# Shaping a minibinder for FlgB

Our target was FlgB, a flagellar basal body rod protein from Buchnera aphidicola. The site lay mostly along its helices, where hydrophobic patches alternated with polar and charged side chains.

Target sequence: MFVFGFEQQLQMKQEILNLRSLEEELIASNIANVNTKNYKSRHINFTNELNKIKLKNSTKEMFLESKKTSDKHFSFNIQNNMVQPSIYISNSNVDQNGNTVNMNQERMKFVKNSLKYQEEIALLNKEIKNINLVI

Starting minibinder, 65 residues: MSEEKKEQQKEYEEMYEEAKEQLEPLEEEDNDNNPEFKELLKKFLKRQMKVLEALMKADEEEAEQ

Structure prediction before any mutation:
């Protein structure tokens, strides 16, 4: 019972960490192109994407409860890896080169994303160690 | 260069070294414990180092002006 619930929570945390890795990649690409003529910076709305991951996890819980009361939907599979991040392109605040990269914004996003990643990894490692102590 | 910029550059260098120290054991240690999770860690650390290199290069170019 608890082992099954822990695997669900672990999967959600891995999806969030993967989202943070995508954020870091976009930051790297934007910075690498700060002087590229006509480059438009690429972004994700992290809050919206995080909410999509949480909603997917809640739908999975509802599906399991529905399976308990009805087998009609047995032939329909919930695909756990169907969440795809939406990447948008900034067309605002264009400089003289047609470039929308904002270096101060990218620096702030980098620091925040890197700190959050480290916090989430530390918590995950602590949870894994607590399980190993039982075994 | 301002004192704020000097401290920021030092912070980037420290973050780079920490990421490098975290990455090295992941590439050398056993691969059977949770390979999907280890690949996520490697991916993030490599991207973080790439961002830090770009940031430090940008600051270096600004200082030469």
């Amino acid at each position: 019972m608890f082992v099954f619930g822990f695997e669900q929570q672990l999967q959600m945390k891995q999806e969030i960490l993967n989202l943070r890795s995508l954020e870091e990649e976009l930051i790297a690409s934007n910075i690498a192109n700060v002087n590229t003529k006509n480059y438009k910076s690429r972004h994700i709305n992290f809050t919206n994407e995080l909410n999509k991951i949480k909603l997917k996890n809640s739908t999975k819980e509802m599906f399991l409860e529905s399976k308990k009361t009805s087998d009609k939907h047995f032939s329909f599979n919930i695909q756990n890896n169907m969440v795809q991040p939406s990447i948008y392109i900034s067309n605002s605040n264009v400089d003289q080169n047609g470039n929308t990269v904002n270096m101060n914004q990218e620096r702030m996003k980098f620091v925040k994303n890197s700190l959050k990643y480290q916090e989430e990894i530390a918590l995950l490692n602590k949870e894994i160690k607590n399980i190993n102590l039982v075994i | 260069m301002s004192e704020e910029k000097k401290e920021q550059q030092k912070e980037y260098e420290e973050m780079y070294e920490e990421a490098k120290e975290q990455l090295e054991p992941l590439e050398e240690e056993d691969n059977d414990n949770n390979p999907e999770f280890k690949e996520l860690l490697k991916k993030f650390l490599k991207r973080q180092m790439k961002v830090l290199e770009a940031l430090m290069k940008a600051d270096e170019e600004e200082a030469e002006q």

All the structures and binding effects here were computed, and none was measured at the bench.

The binder leaned mainly on its second helix. Its F37, L41 and F44 covered a patch around target Y117 and I121, while its V51, L52 and L55 gathered around target F110. A script chose swaps in the binder, building each variant on the current lead, the best design so far.

## 1. Positions 40 and 43

With L to I at position 40 and K to R at position 43, predicted binding was about the same. I40 added target L17 to its contacts, and R43 hydrogen-bonded to target N18, which lysine had only grazed. Despite these gains, the starting design remained the current lead.

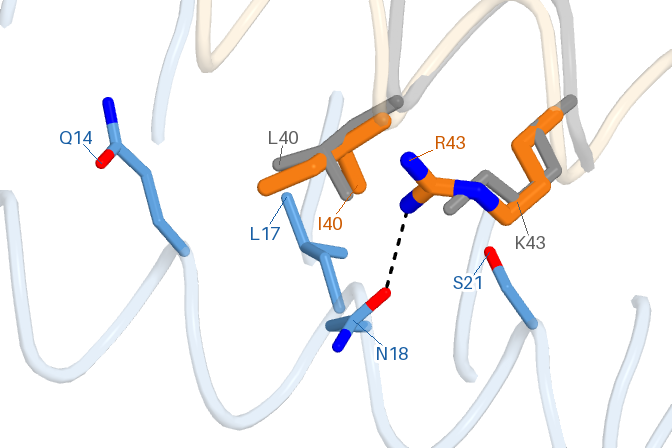
L to I at position 40 and K to R at position 43, with old side chains gray, new ones orange, and target Q14, L17, N18 and S21 blue. Each close-up shows one of several predicted models, with close polar atoms joined by dashes; the text counts only contacts that most of the models share.

## 2. Positions 44 and 48

Swapping F to I at position 44 and Q to N at position 48 was expected to reduce affinity. Both smaller side chains lost target E24, and the binder shifted, perhaps because they could no longer span the original gap.

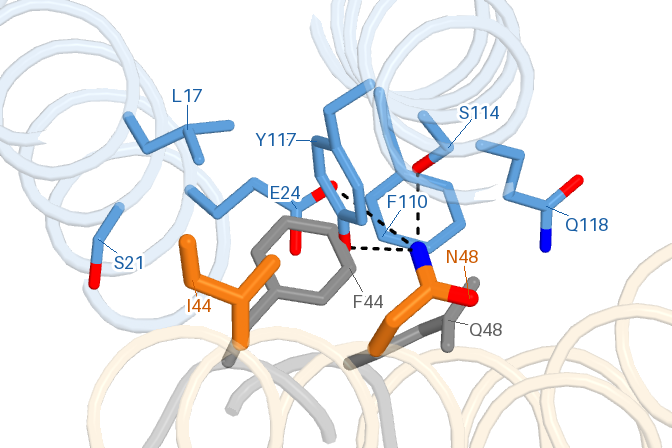
F to I at position 44 and Q to N at position 48, near target E24 and Y117.

## 3. Positions 12, 22 and 34

Next came Y to E at position 12, Q to N at position 22 and N to Y at position 34, and predicted binding was weaker. All three positions had been peripheral. Now E12 formed a salt bridge with target R107 and Y34 lay against target F6 and L10, gains that left the decline unexplained.

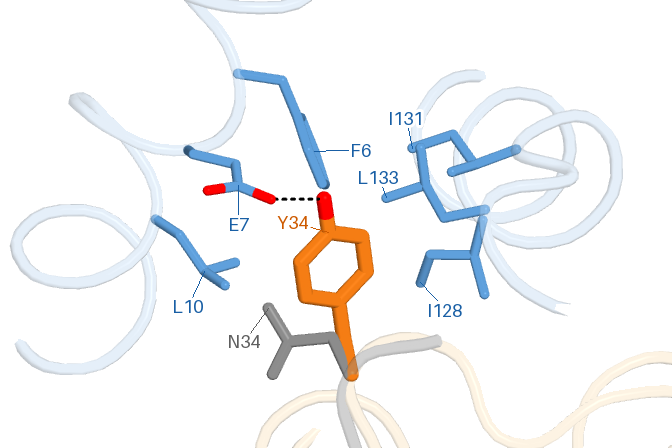
N to Y at position 34 near target F6 and L10, with the old binder overlaid on the new pose.

## 4. Positions 41 and 55

Together, L to I at position 41 and L to K at position 55 were predicted to destabilize the complex severely. L41 had rested on target Y117 and I121, and L55 on target I31, R107 and F110. No reliable pose emerged. Burying lysine's charge was a plausible cost, though the swaps were not separated.

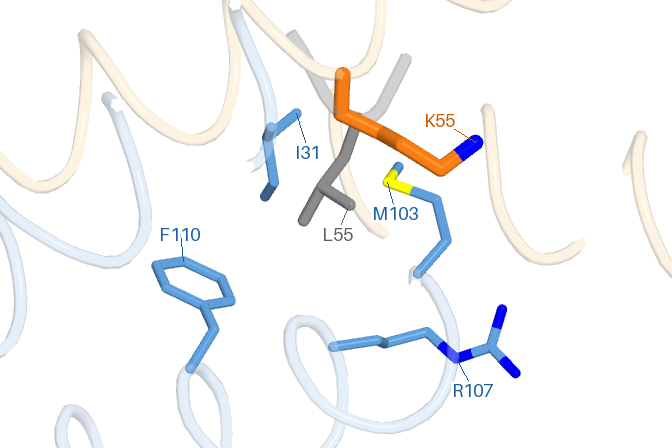
L to K at position 55, near target I31, R107 and F110.

## 5. Positions 52 and 59

Predicted binding was far weaker after L to K at position 52 and D to N at position 59. The binder could not be placed with confidence, possibly because a charge replaced the leucine on target F110 while the acid paired with target R107 became neutral.

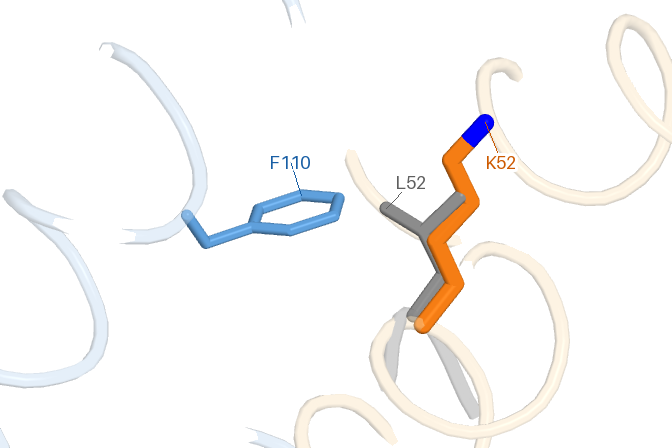
L to K at position 52, beside target F110.

## 6. Positions 12, 37 and 55

Combining Y to F at position 12, F to L at position 37 and L to K at position 55 was expected to reduce affinity sharply. The pose was again uncertain. Variant 4 shared K55, which cast suspicion on lysine beside hydrophobic target I31 and F110.

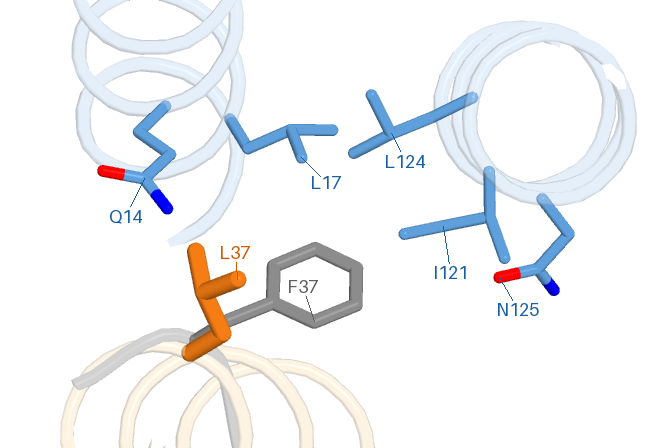
F to L at position 37 near target I121 and L124, overlaid on the earlier pose.

## 7. Positions 37 and 59

The pair F to W at position 37 and D to P at position 59 was predicted to diminish binding. W37 kept target L124 but traded L17 and I121 for I128. P59 lost the salt bridge to target R107, and binder R47 lost its polar bonds. Proline may also have strained the helix.

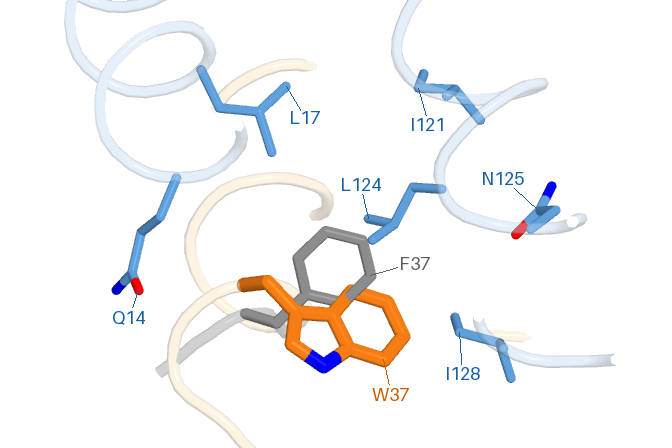
F to W at position 37, near target L124 and I128.

## 8. Positions 12 and 34

After Y to M at position 12 and N to A at position 34, predicted binding was weaker. Neither position made much contact before or after. Binder R47 lost a hydrogen bond to target S21, but the cause remained unclear.

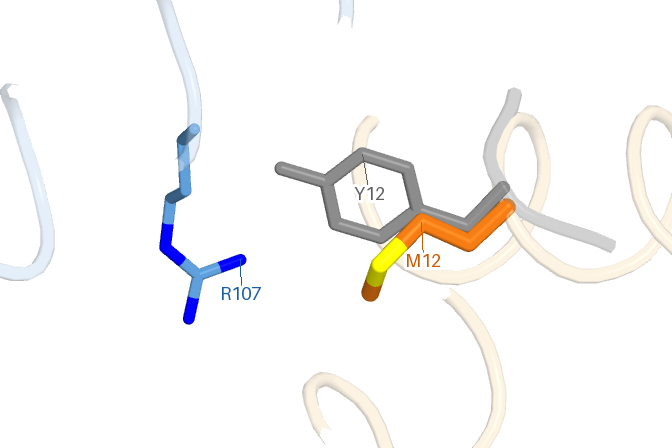
Y to M at position 12, near target R107.

## 9. Positions 40 and 51

Pairing L to I at position 40 with V to A at position 51 was expected to enhance affinity. I40 again reached target L17, while A51 released target I27 and E24 but kept A28 and F110. Binder A54 now met target A32, and binder E62 paired with target R107. Perhaps the small alanine let the helix settle closer. Both swaps entered the current lead.

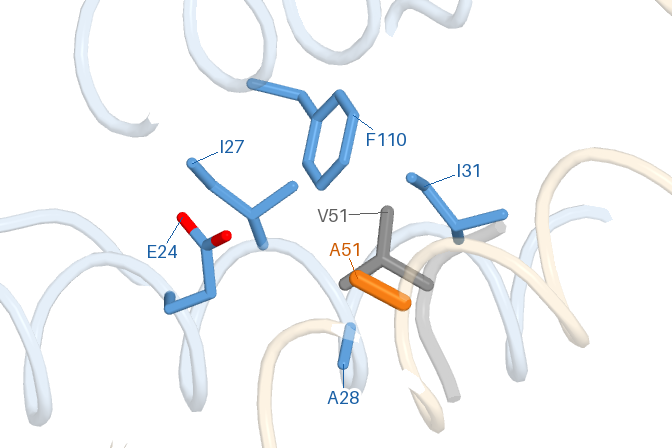
V to A at position 51, near target A28 and F110.

## 10. Positions 38, 43 and 50

Three swaps, K to A at position 38, K to R at position 43 and K to W at position 50, were predicted to boost binding. Where K50 had only brushed target A28, tryptophan's broad ring covered A28 and S29, plausibly burying more surface. R43 hydrogen-bonded to target N18, and position 38 stayed off the interface. All three were carried forward.

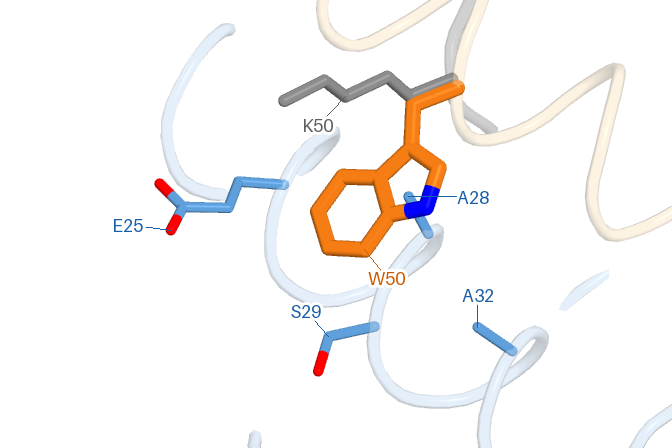
K to W at position 50, near target A28 and S29.

## 11. Positions 55 and 61

With L to Y at position 55 and E to S at position 61, predicted binding was much weaker. Y55 kept target I31 and F110 and even added hydrogen bonds to the target backbone. However, S61 lost the bond to target N35, and distant binder F37 left target I121. The bulky ring may have unsettled the fit.

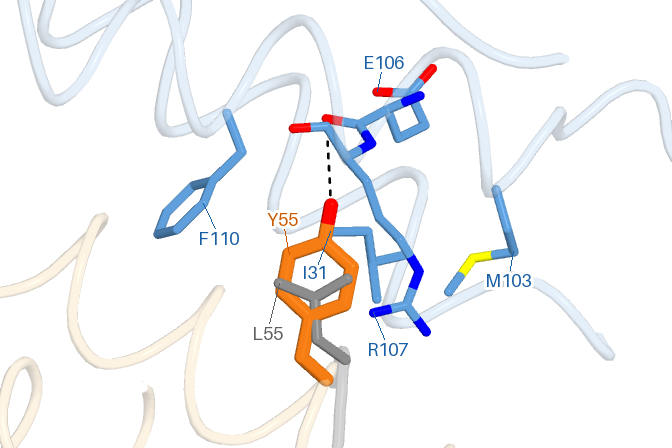
L to Y at position 55, near target I31, M103 and F110.

## 12. Positions 37, 43 and 44

Changing F to Y at position 37, R to Q at position 43 and F to R at position 44 was predicted to destabilize the complex greatly. No dependable pose remained. F44 had nestled by target R20 and Y117, so arginine could have replaced aromatic packing with repulsion.

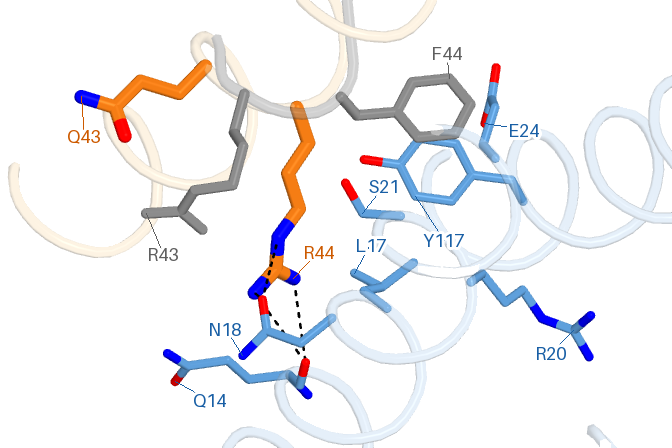
F to R at position 44 and R to Q at position 43, near target N18, R20 and Y117.

## 13. Positions 15 and 51

M to H at position 15 with A to E at position 51 was expected to reduce affinity drastically. Both original residues had touched target F110, and the variant found no convincing placement. Glutamate was probably too large and too charged for the space near target E24.

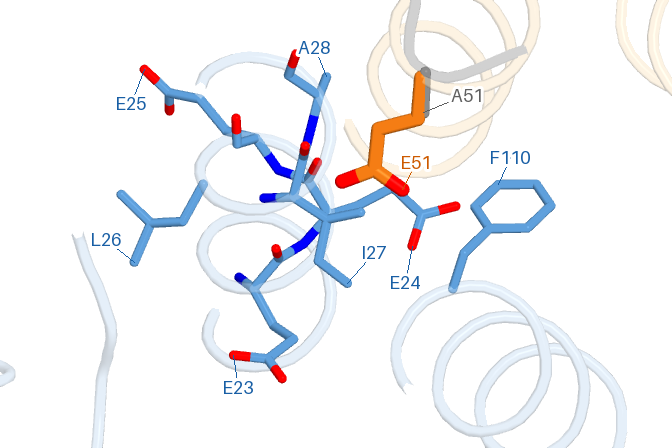
A to E at position 51 near target E24 and F110, overlaid on the earlier pose.

## 14. Positions 37 and 47

F to L at position 37 and R to A at position 47 were predicted to stabilize the complex. L37 kept target L124 and exchanged I121 for Q14. A47 gave up hydrogen bonds to target S21 and a salt bridge to target E25. Perhaps in compensation, binder R43 leaned on E25 and binder N34 hydrogen-bonded to target Q14. This became the current lead, suggesting that L37 alone had not sunk variant 6.

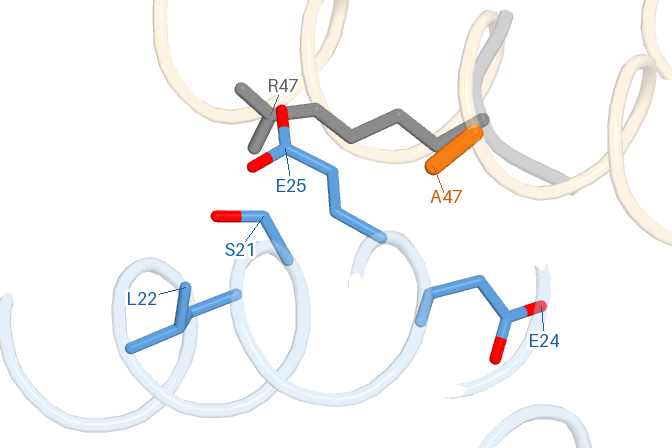
R to A at position 47, near target S21, E24 and E25.

## 15. Positions 41, 48 and 54

L to E at position 41, Q to E at position 48 and A to G at position 54 left predicted binding essentially unchanged. E41 lost target Y117, G54 only skimmed target I31, and E48 lost its bond to target S114 while facing the target's acidic E24. The contacts did not explain this tolerance, and the current lead stood.

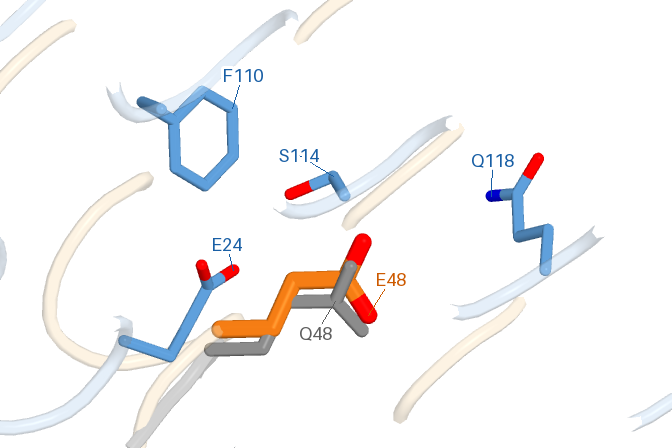
Q to E at position 48, near target E24, F110 and S114.

## 16. Positions 22, 36 and 54

Q to E at position 22, E to N at position 36 and A to P at position 54 were predicted to diminish binding greatly. The first two positions made little or no contact. P54 lost target A32, and binder D59 and E61 lost their bonds to target R107 and N35. Lacking a backbone amide hydrogen, proline may have distorted the helix.

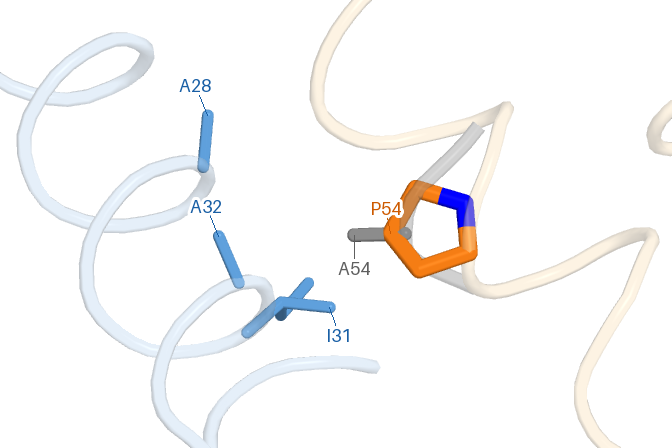
A to P at position 54, near target A28, I31 and A32.

## 17. Positions 1, 48 and 58

After M to S at position 1, Q to E at position 48 and A to S at position 58, predicted binding was similar. The serines contributed little contact. E48 again lost its bond to target S114 but stayed against F110, suggesting that bond was dispensable. The swaps were not kept.

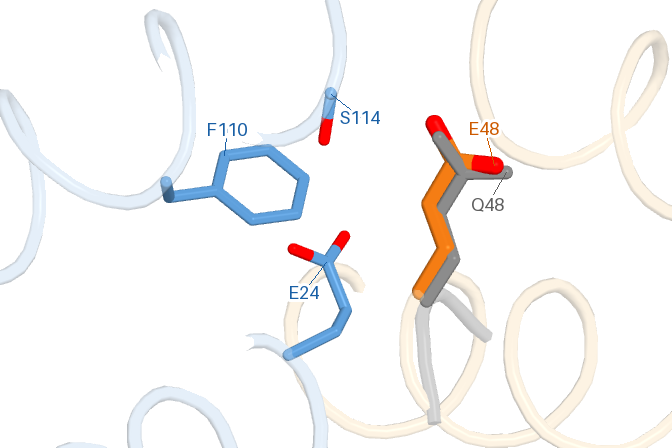
Q to E at position 48, beside target E24, F110 and S114.

## 18. Positions 41 and 54

On their own, L to E at position 41 and A to G at position 54 were expected to leave affinity about level. E41 still touched target I121, perhaps through its methylene groups, while G54 shed most of alanine's packing. The current lead held.

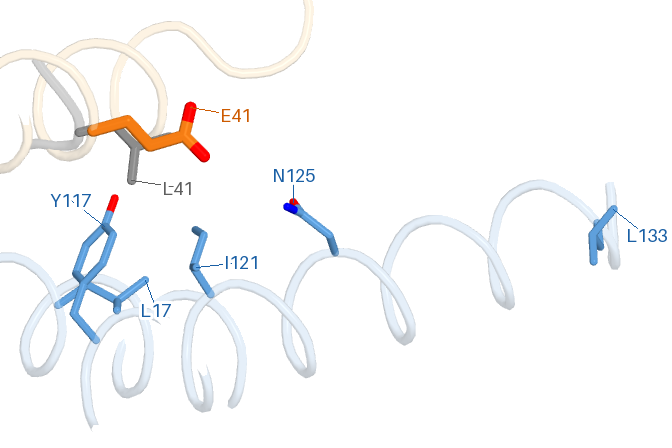
L to E at position 41, near target Y117 and I121.

## 19. Positions 40 and 52

I to E at position 40 and L to N at position 52 were predicted to destabilize the complex. E40 traded target Q14 for a hydrogen bond to target S21, while N52 remained against target F110. Polar groups probably suited target L17 and F110 less well than hydrocarbon had.

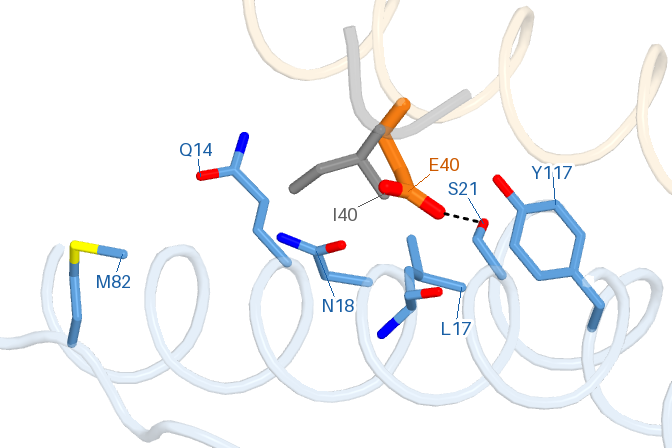
I to E at position 40, near target L17, N18 and S21.

## What the predictions favored

Variant 14 was the best overall, with predicted binding far stronger than at the start. It carried L37, A38, I40, R43, A47, W50 and A51.

Final sequence: MSEEKKEQQKEYEEMYEEAKEQLEPLEEEDNDNNPELAEILKRFLKAQMWALEALMKADEEEAEQ

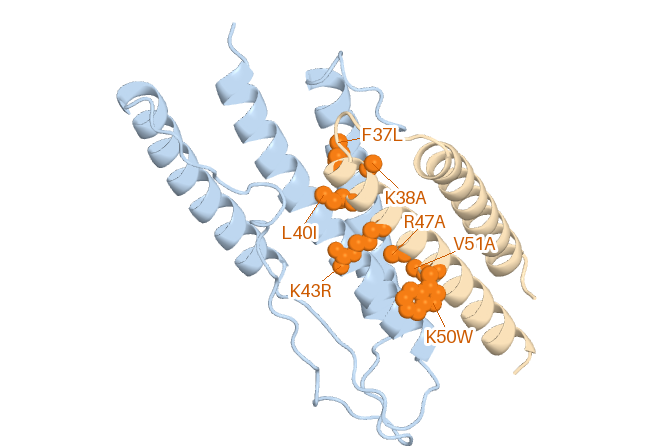
The final complex, with the target pale blue, the binder pale orange and changed side chains as orange spheres.

The predictions favored an unbroken helix with a largely hydrophobic face. Binder L37, I40 and F44 covered target L124, L17 and Y117, while binder M15, L52 and L55 surrounded target F110. Small alanines at 47 and 51 suited the middle, beside a broad W50 over target A28 and S29. Charged residues lined the edges, with binder R43 meeting target N18 and E25, and binder D59 and E62 pairing with target R107.

Binder positions 41 and 48 tolerated glutamate, and 54 tolerated glycine. The predictions disfavored variants with proline in this helix, charge at 40, 44, 51, 52 or 55, or a bulkier ring at 37 or 55. Because swaps always came in groups, each of these preferences remained an inference.